# Fitting an antibody to TATA-box-binding protein B

An arginine stands out at this site on TATA-box-binding protein B: both chains of the starting antibody Fv meet it, beside a stretch of hydrophobic strands. All structures and shifts in binding described here are computed predictions, unconfirmed by measurement.

Target: MSTLADTIHIENVVASSDLGQELALDQLSTDLPGAEYNPEDFPGVVYRLQEPKSATLIFRSGKVVCTGAKSVDDVHEALGIVFGDIRELGIDVTSNPPIEVQNIVSSASLEQSLNLNAIAIGLGLEQIEYEPEQFPGLVYRLDDPDVVVLLFGSGKLVITGGQNPDEAEQALAHVQDRLTELGLLD

Starting design: VH: QVQLQQSGPRLVRPSQTLSLTCAISGDTSALLYSPWSWIRQSPSRGLEWLGRTSIAFEVYNDYAVSVKSRITVNPDTSRNQFTLQLNSVTPEDTALYYCARLDLVTFAFDIWGQGTLVTVSS VL: QSALTQPASVSGSPGQSITISCTGTSSDVKRYDDVSWYQQHPDKAPKVLLYEVSERPSGVSSRFSGSKSGNTASLTISGLQAEDQADYHCSSASRSKPVVFGGGTKLTVL

Predicted starting complex, target first:
């Protein structure tokens, strides 16, 4: 129901972009306060923001990855700040670099205990993996949306592989409908 | 929530290769963008970081100087796991081995495997 | 690679405060906020107590606090309790440098 959708929390958003030019990473790391760069150990500059809290990896090619953001809006804000900081150094960053969300990890809850053995039987073996001696959650791969849902006996879910925040709600609704259909959810 | 399941042998003979696997559950893209490490613990050396793998457009691995000549860490995205191979082991490699994720925002190891005690002896 | 220096052991009585030091290089401690602290009970994996020198994850008691001065980071445990008896490790880590740990400190609650 709509109240279960209120249990959805985005835990991590990963996005990528491209600044449109090569970067002199030695100089960039000197000029960005708090940036870390040690090319013998990692070829990118690591630049953390406190607000929104995030980490951006900046590569010589101009490609960037931002991770640790708690919403799609935050990852856009974080990359906007990073692009602005780079522009302030006199580097000609491409106007409005496209930002591609690569992964969204969300948590949710069905707010009741689940019988994972019964669910595994009911959902069918081709879409699920349940090896409780290896991992306590039931792995349920969906085709539409194209995400993976982890079900735990507590009723908690993890939804991952999405690129659109609507997909977590769609996945939760799908799981809720399937478990209700099977008589495994009140 | 991401969880780590370790597997591999608990007894290895000197001069052989120690091989361990860390399977990641809870995020089908977990190996992308986060660094994943092997860390071992012994009474004489405490916690010791051995190396890590990360994928950001390409695979990036780096290793502690103390083991760099003997170690390989490999990601396997198709199985959502990563491995440790430590060649030419000696009894000094006897330790409790952990896999762990480094959170890129906090720079803390926020997710650890349960540990695998590996004994190197004849 | 450099190591972080911690005292081998520390002890205190219930209700007291204790402090564990972690000393390293400028790049490990002073220059960046890359120090984390871990608590480890017997037969358990380490658990994050503090990150970025002084930040507390959700669920960690406010009795645990952190600070740094120069090349030394410090973990302070106030209101010592029996359950605090454990090993404590510091680390300095980022994506762009080798990870280092301290040698660990055994805390005994008397």
């Amino acid at each position: 129901m709509s109240t279960l959708a209120d249990t959805i929390h985005i835990e991590n958003v990963v996005a990528s972009s491209d600044l449109g030019q090569e970067l002199a990473l030695d100089q960039l790391s000197t000029d960005l306060p708090g940036a870390e760069y040690n090319p013998e150990d990692f070829p990118g500059v690591v630049y953390r923001l406190q607000e929104p809290k995030s980490a951006t990896l900046i590569f010589r090619s101009g490609k960037v990855v931002c991770t640790g953001a708690k919403s799609v809006d935050d990852v856009h804000e974080a990359l906007g700040i990073v692009f602005g900081d780079i522009r302030e150094l006199g580097i000609d960053v491409t106007s409005n670099p496209p930002i591609e969300v690569q992964n969204i990890v969300s948590s949710a809850s069905l707010e009741q205990s689940l019988n994972l053995n019964a669910i595994a039987i009911g959902l069918g073996l081709e879409q699920i993996e349940y090896e409780p001696e290896q991992f306590p959650g039931l792995v349920y791969r969906l085709d539409d949306p194209d995400v993976v849902v982890l079900l735990f006996g507590s009723g908690k879910l993890v939804i991952t592989g999405g690129q659109n925040p609507d997909e977590a709600e769609q996945a939760l609704a799908h799981v809720q409908d399937r478990l209700t259909e099977l008589g495994l959810l009140d | 929530q991401v969880q780590l399941q370790q597997s591999g042998p608990r007894l290895v003979r000197p001069s052989q290769t120690l091989s361990l696997t860390c399977a990641i559950s809870g995020d089908t893209s977990a190996l992308l963008y986060s660094p994943w490490s092997w860390i071992r613990q012994s009474p004489s050396r405490g916690l010791e970081w051995l190396g890590r793998t990360s994928i950001a457009f390409e695979v990036y691995n780096d290793y502690a100087v103390s083991v760099k000549s003997r170690i390989t860490v490999n990601p396997d995205t198709s199985r959502n796991q990563f491995t440790l191979q430590l060649n030419s082991v000696t009894p000094e490699d006897t330790a409790l081995y952990y896999c762990a994720r480094l959170d890129l925002v906090t720079f803390a190891f926020d997710i650890w495997g349960q540990g695998t005690l590996v004994t190197v002896s004849s | 690679q450099s190591a972080l220096t911690q005292p081998a052991s520390v002890s205190g009585s219930p209700g007291q405060s204790i402090t564990i030091s972690c000393t390293g290089t400028s790049s490990d401690v002073k220059r960046y906020d890359d120090v984390s602290w871990y608590q480890q009970h017997p037969d358990k994996a380490p658990k994050v107590l503090l990150y970025e020198v002084s930040e507390r994850p959700s669920g960690v008691s406010s009795r645990f606090s952190g600070s740094k001065s120069g090349n030394t980071a410090s973990l302070t445990i106030s209101g010592l309790q029996a359950e605090d008896q454990a090993d404590y490790h510091c680390s300095s880590a980022s994506r762009s440098k080798p990870v280092v740990f301290g040698g660990g400190t055994k805390l005994t609650v008397l």

Numbering runs sequentially along each chain, making that arginine target R48. Each mutant is built from and compared with the working design, the best so far.

## 1. Light-chain K97→S

Problem: Can serine replace this CDR-L3 lysine?

Solution: Predicted binding is weaker. K97 only grazes target D41, though its charge may still suit that acidic neighbor. The mutant has no reliable pose to test this.

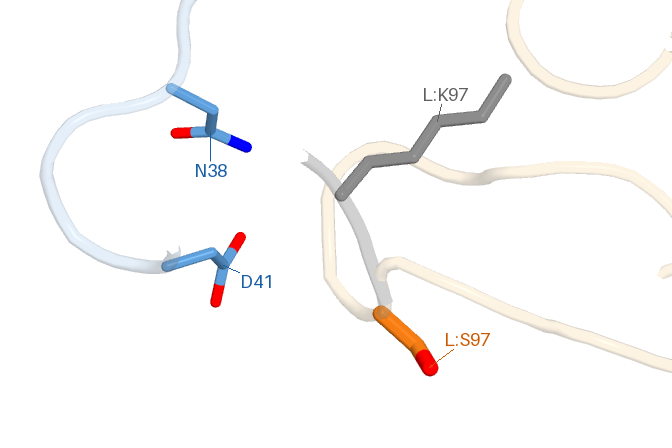
Light-chain K97→S is overlaid on the earlier pose, with the old side chain gray, the new one orange, and target N38 and D41 blue. Here and below, any dashes link polar atoms that lie close in one sampled model; the text follows the consensus of the predictions, so the two can differ.

## 2. Heavy-chain V105→W

Problem: What does tryptophan do here in CDR-H3?

Solution: It is predicted to impair binding. V105 lies against target K53, S54 and G68, and its backbone hydrogen-bonds to R48. The new pose is uncertain, but tryptophan may be too bulky.

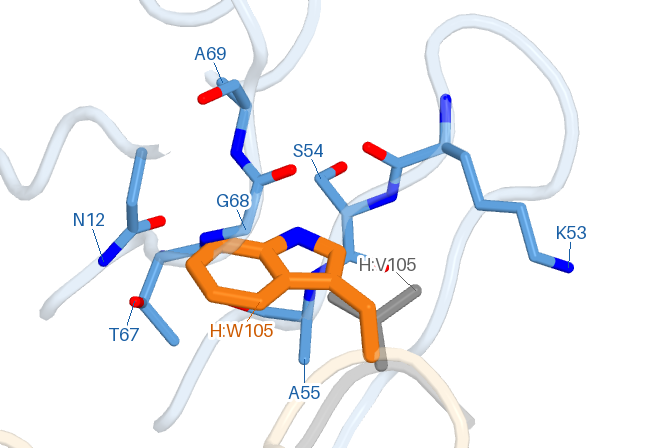
Heavy-chain V105→W is overlaid near target K53, S54 and G68.

## 3. Heavy-chain F57→I

Problem: How does isoleucine compare with phenylalanine in CDR-H2?

Solution: The mutant scores below the working design. F57 contacts target F59, K63, V64 and V65. Isoleucine cannot be placed reliably, and probably covers less of this patch.

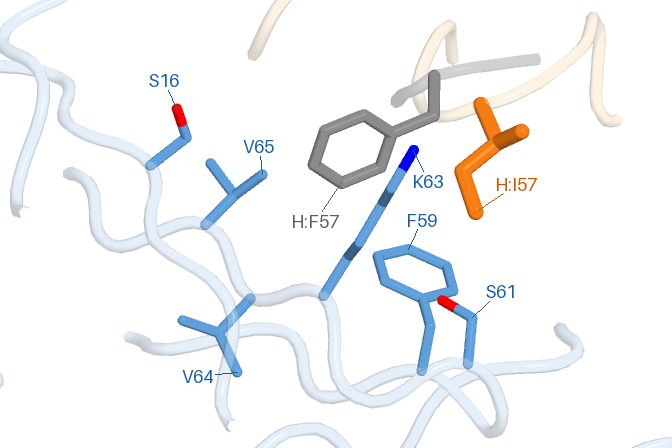
Heavy-chain F57→I is overlaid beside target F59, K63 and V65.

## 4. Heavy-chain G26→A

Problem: What follows from adding a methyl group in CDR-H1?

Solution: Predicted binding weakens. G26 brushes target F135, L150, V158 and T160. With no dependable new pose, crowding or backbone strain remains a guess.

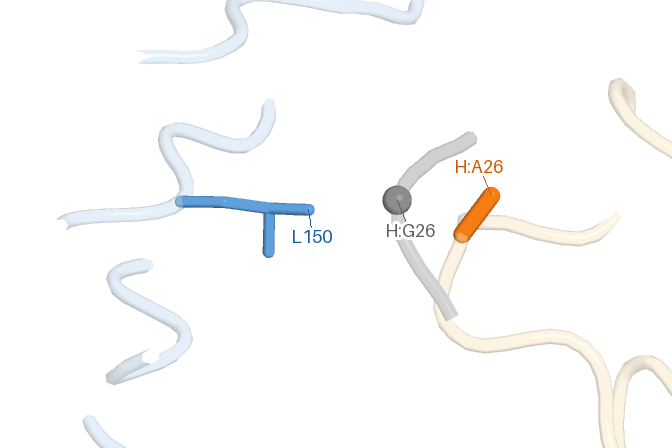
Heavy-chain G26→A is overlaid next to target L150.

## 5. Heavy-chain D27→S

Problem: How does serine fare in place of this CDR-H1 aspartate?

Solution: It is predicted to weaken binding. D27 touches and hydrogen-bonds to target T160. The shorter serine may not reach, although its placement is unresolved.

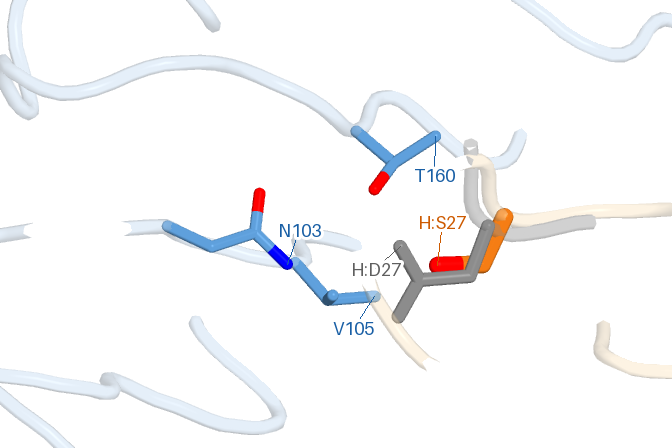
Heavy-chain D27→S is overlaid near target N103, V105 and T160.

## 6. Heavy-chain D27→G / light-chain Y32→F

Problem: What about glycine there, with phenylalanine in CDR-L1?

Solution: The pair scores below the working design. Glycine removes the side chain bonded to target T160, while Y32, resting on target E36, loses its hydroxyl. No reliable pose emerges, and either change could be responsible.

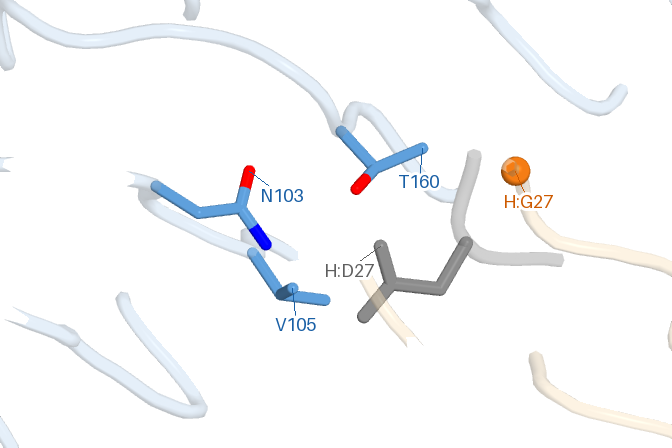
Heavy-chain D27→G is overlaid near target N103, V105 and T160.

## 7. Light-chain R95→E / S96→V

Problem: What happens when CDR-L3 reverses a charge and gains a valine?

Solution: Predicted binding is weaker. R95 lies on target F42 and V46, and S96 on target E36 and Y37. The new contacts are unknown; glutamate may suit neither the hydrophobic patch nor the nearby acids, but valine could also contribute.

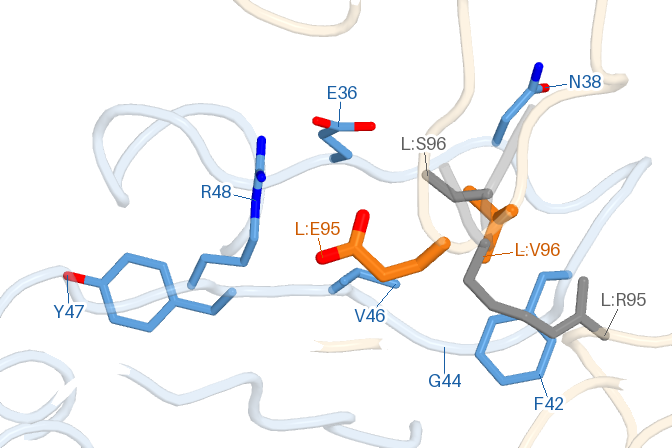
Light-chain R95→E / S96→V is overlaid near target E36, F42 and V46.

## 8. Heavy-chain S29→Y / light-chain P98→K

Problem: How do tyrosine in CDR-H1 and lysine in CDR-L3 combine?

Solution: Together they are predicted to impair binding. S29 hydrogen-bonds to target N103, and P98 touches target D41. Tyrosine might overfill serine's place, but the pose is uncertain and neither change is isolated.

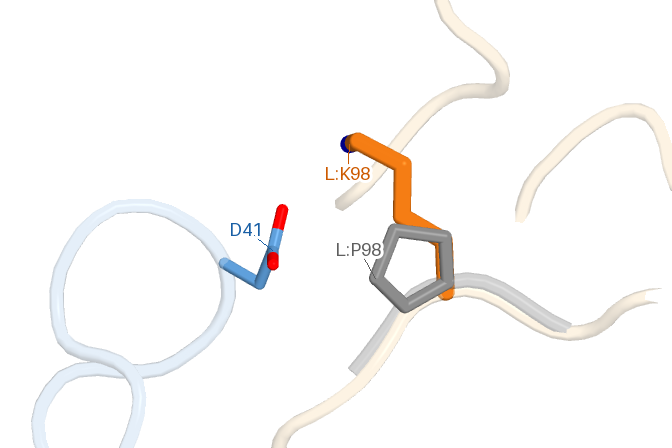
Light-chain P98→K is overlaid beside target D41.

## 9. Heavy-chain Y33→T

Problem: Can threonine stand in for this CDR-H1 tyrosine?

Solution: The mutant scores below the working design. Y33 covers target V14 and V65. Threonine likely offers them too little surface, though it has no trustworthy placement.

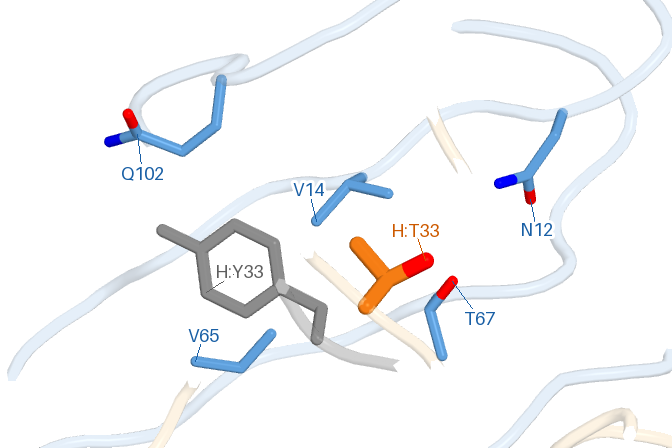
Heavy-chain Y33→T is overlaid near target V14, V65 and Q102.

## 10. Heavy-chain Y33→M

Problem: How does methionine do at the same position?

Solution: Predicted binding is again weaker, and the pose unresolved. Since methionine is longer and more hydrophobic than threonine, the two results suggest that target V14 and V65 prefer a broad ring.

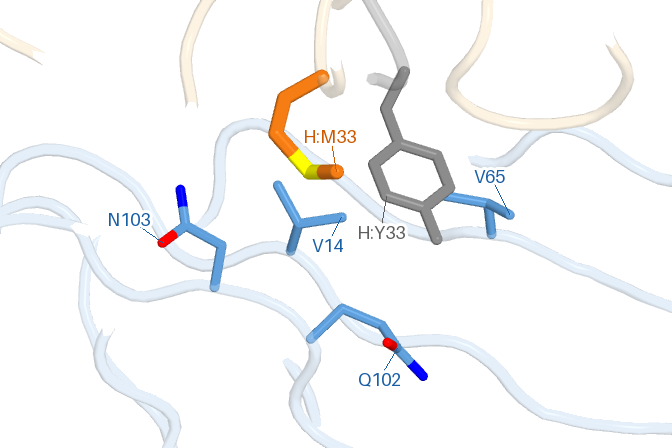
Heavy-chain Y33→M is overlaid near target V14, V65 and Q102.

## 11. Heavy-chain F107→W / light-chain S94→H

Problem: What comes of larger side chains in CDR-H3 and CDR-L3?

Solution: They are predicted to weaken binding. F107 sits against target V46 and R48, while S94 hydrogen-bonds to target E36. Either replacement could crowd this area, but no firm pose shows it.

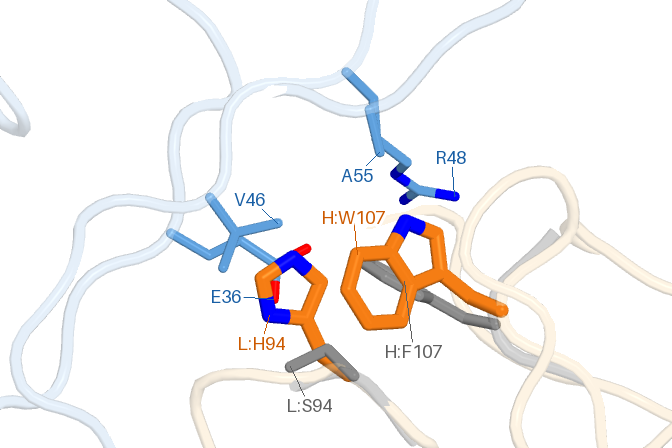
Heavy-chain F107→W / light-chain S94→H is overlaid near target E36, V46 and R48.

## 12. Light-chain R95→I

Problem: What if this CDR-L3 arginine becomes isoleucine?

Solution: Predicted binding is far stronger, and this becomes the working design. Isoleucine touches target F42 and V46, just as arginine does, so the contacts alone do not explain the gain. It probably covers them without the cost of burying a charge, which also fits the result with glutamate in mutant 7.

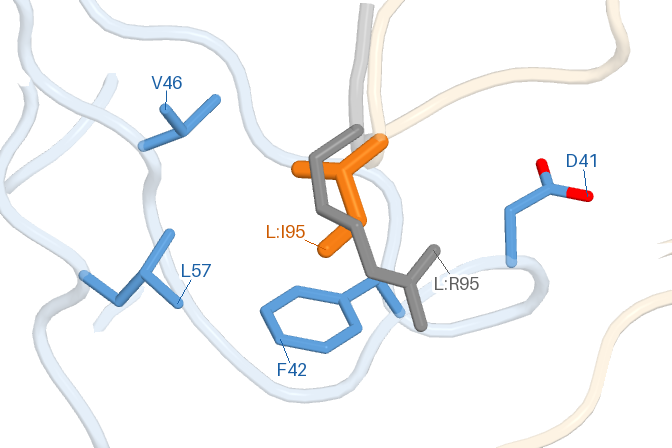
Light-chain R95→I is shown with target D41, F42, V46 and L57.

## 13. Heavy-chain S29→N / light-chain P98→K

Problem: How does the CDR-L3 lysine fare with asparagine in CDR-H1?

Solution: The pair is predicted to improve binding, and both changes are kept. N29 retains the hydrogen bond to target N103 and adds packing there. Where proline simply touches target D41, K98 forms a salt bridge and a backbone hydrogen bond.

Nearby, light-chain I95 reaches target L57, and light-chain S96 gains a backbone hydrogen bond to target N38. Neither change can take sole credit.

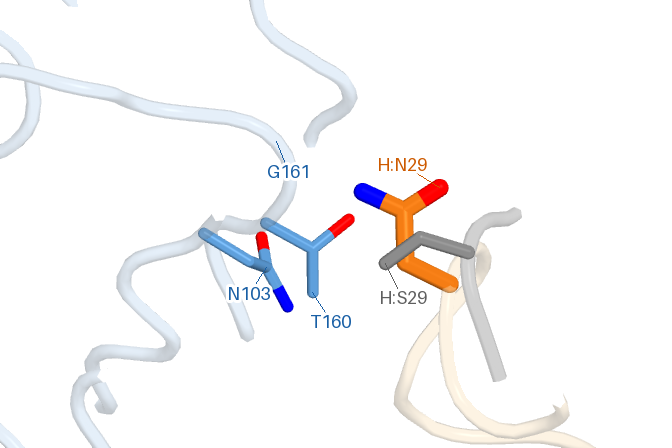
Heavy-chain S29→N is shown with target N103, T160 and G161.

## 14. Heavy-chain N29→Y / light-chain E52→H

Problem: What do tyrosine in CDR-H1 and histidine in CDR-L2 bring?

Solution: The mutant scores far below the working design. E52 forms salt bridges with target R48 and K53 and hydrogen-bonds to Q50; histidine lacks its negative charge. Tyrosine may also disrupt the contact with target N103. The new pose is unreliable, and the effects cannot be separated.

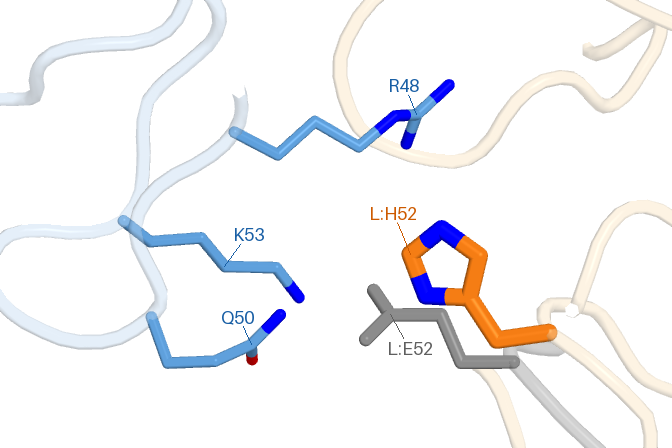
Light-chain E52→H is shown with target R48, Q50 and K53.

## 15. Heavy-chain F107→Q

Problem: Can glutamine replace this CDR-H3 phenylalanine?

Solution: The change is predicted to strengthen binding and is carried forward. Q107 stays against target R48 but gives up V46, and light-chain E52 loses its hydrogen bond to target Q50. These losses do not explain the gain. A flexible polar side chain may suit the charged surroundings better than either phenylalanine or the tryptophan of mutant 11.

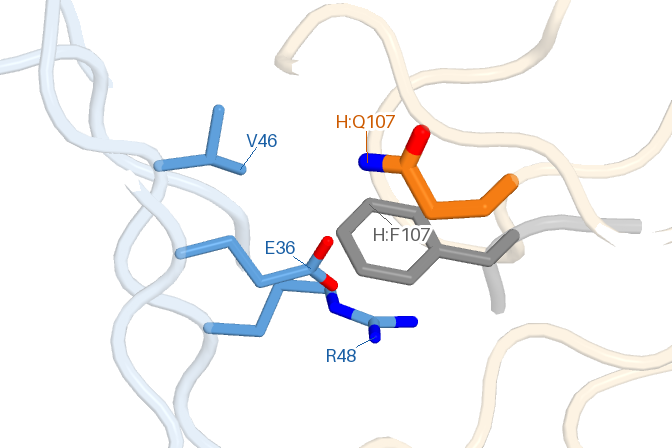
Heavy-chain F107→Q is shown with target E36, V46 and R48.

## 16. Heavy-chain T106→Y / light-chain K98→P

Problem: What if CDR-H3 gains a tyrosine while CDR-L3 regains its proline?

Solution: Predicted binding is weaker, so neither change is kept. T106 skims target R48, whereas Y106 rests on target K53. Proline still touches target D41 but loses the salt bridge and backbone hydrogen bond. Packing also disappears between heavy-chain D27 and target T160, and between light-chain I95 and target L57. These losses plausibly outweigh the new contact.

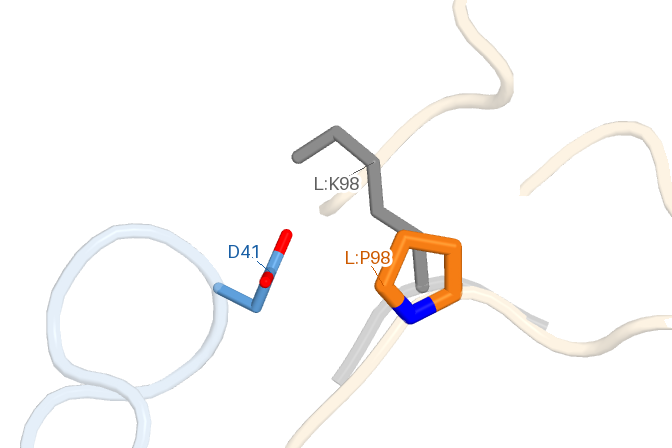
Light-chain K98→P is shown with target D41.

## 17. Heavy-chain V105→D / light-chain K97→A

Problem: How do aspartate in CDR-H3 and alanine in CDR-L3 combine?

Solution: They are predicted to impair binding greatly. V105 nestles against target K53 and S54 with its backbone bonded to R48, while K97 lightly contacts target N38 and D41. Aspartate may be costly to bury even beside basic residues, and losing lysine may hurt as in mutant 1. No dependable pose settles which matters more.

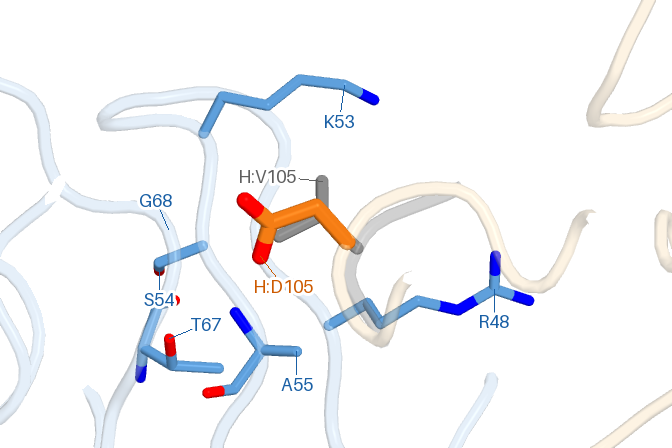
Heavy-chain V105→D is overlaid near target R48, K53 and S54.

## What the target wants

The best design overall is mutant 15, carrying heavy-chain S29→N / F107→Q and light-chain R95→I / P98→K. It scores far above the start, and its interface is predicted with confidence.

Final design: VH: QVQLQQSGPRLVRPSQTLSLTCAISGDTNALLYSPWSWIRQSPSRGLEWLGRTSIAFEVYNDYAVSVKSRITVNPDTSRNQFTLQLNSVTPEDTALYYCARLDLVTQAFDIWGQGTLVTVSS VL: QSALTQPASVSGSPGQSITISCTGTSSDVKRYDDVSWYQQHPDKAPKVLLYEVSERPSGVSSRFSGSKSGNTASLTISGLQAEDQADYHCSSASISKKVVFGGGTKLTVL

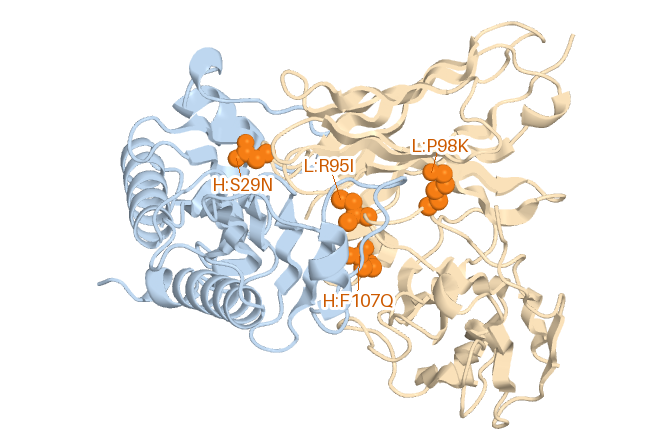
The whole final complex shows the target in pale blue and the binder in pale orange, with side chains that differ from the start as orange spheres.

On the hydrophobic surface, the predictions favor light-chain isoleucine at 95, against target F42, V46 and L57. They also favor aromatic rings at heavy-chain 33, over target V14 and V65, and heavy-chain 57, beside target F59 and V65.

Around target R48, they favor compact V105 and polar Q107 on the heavy chain, with light-chain D34 and E52 supplying salt bridges. Elsewhere they favor heavy-chain G26 and D27 near target T160, heavy-chain N29 against target N103, and light-chain K97 and K98 near target D41. Support for E52, N29 and K98 comes only from paired changes.

The predictions argue against a charge at light-chain 95, against losing the rings at heavy-chain 33 and 57, and against tryptophan at heavy-chain 105. More tentatively, they disfavor heavy-chain tyrosine at 29, aspartate at 105 and tryptophan at 107.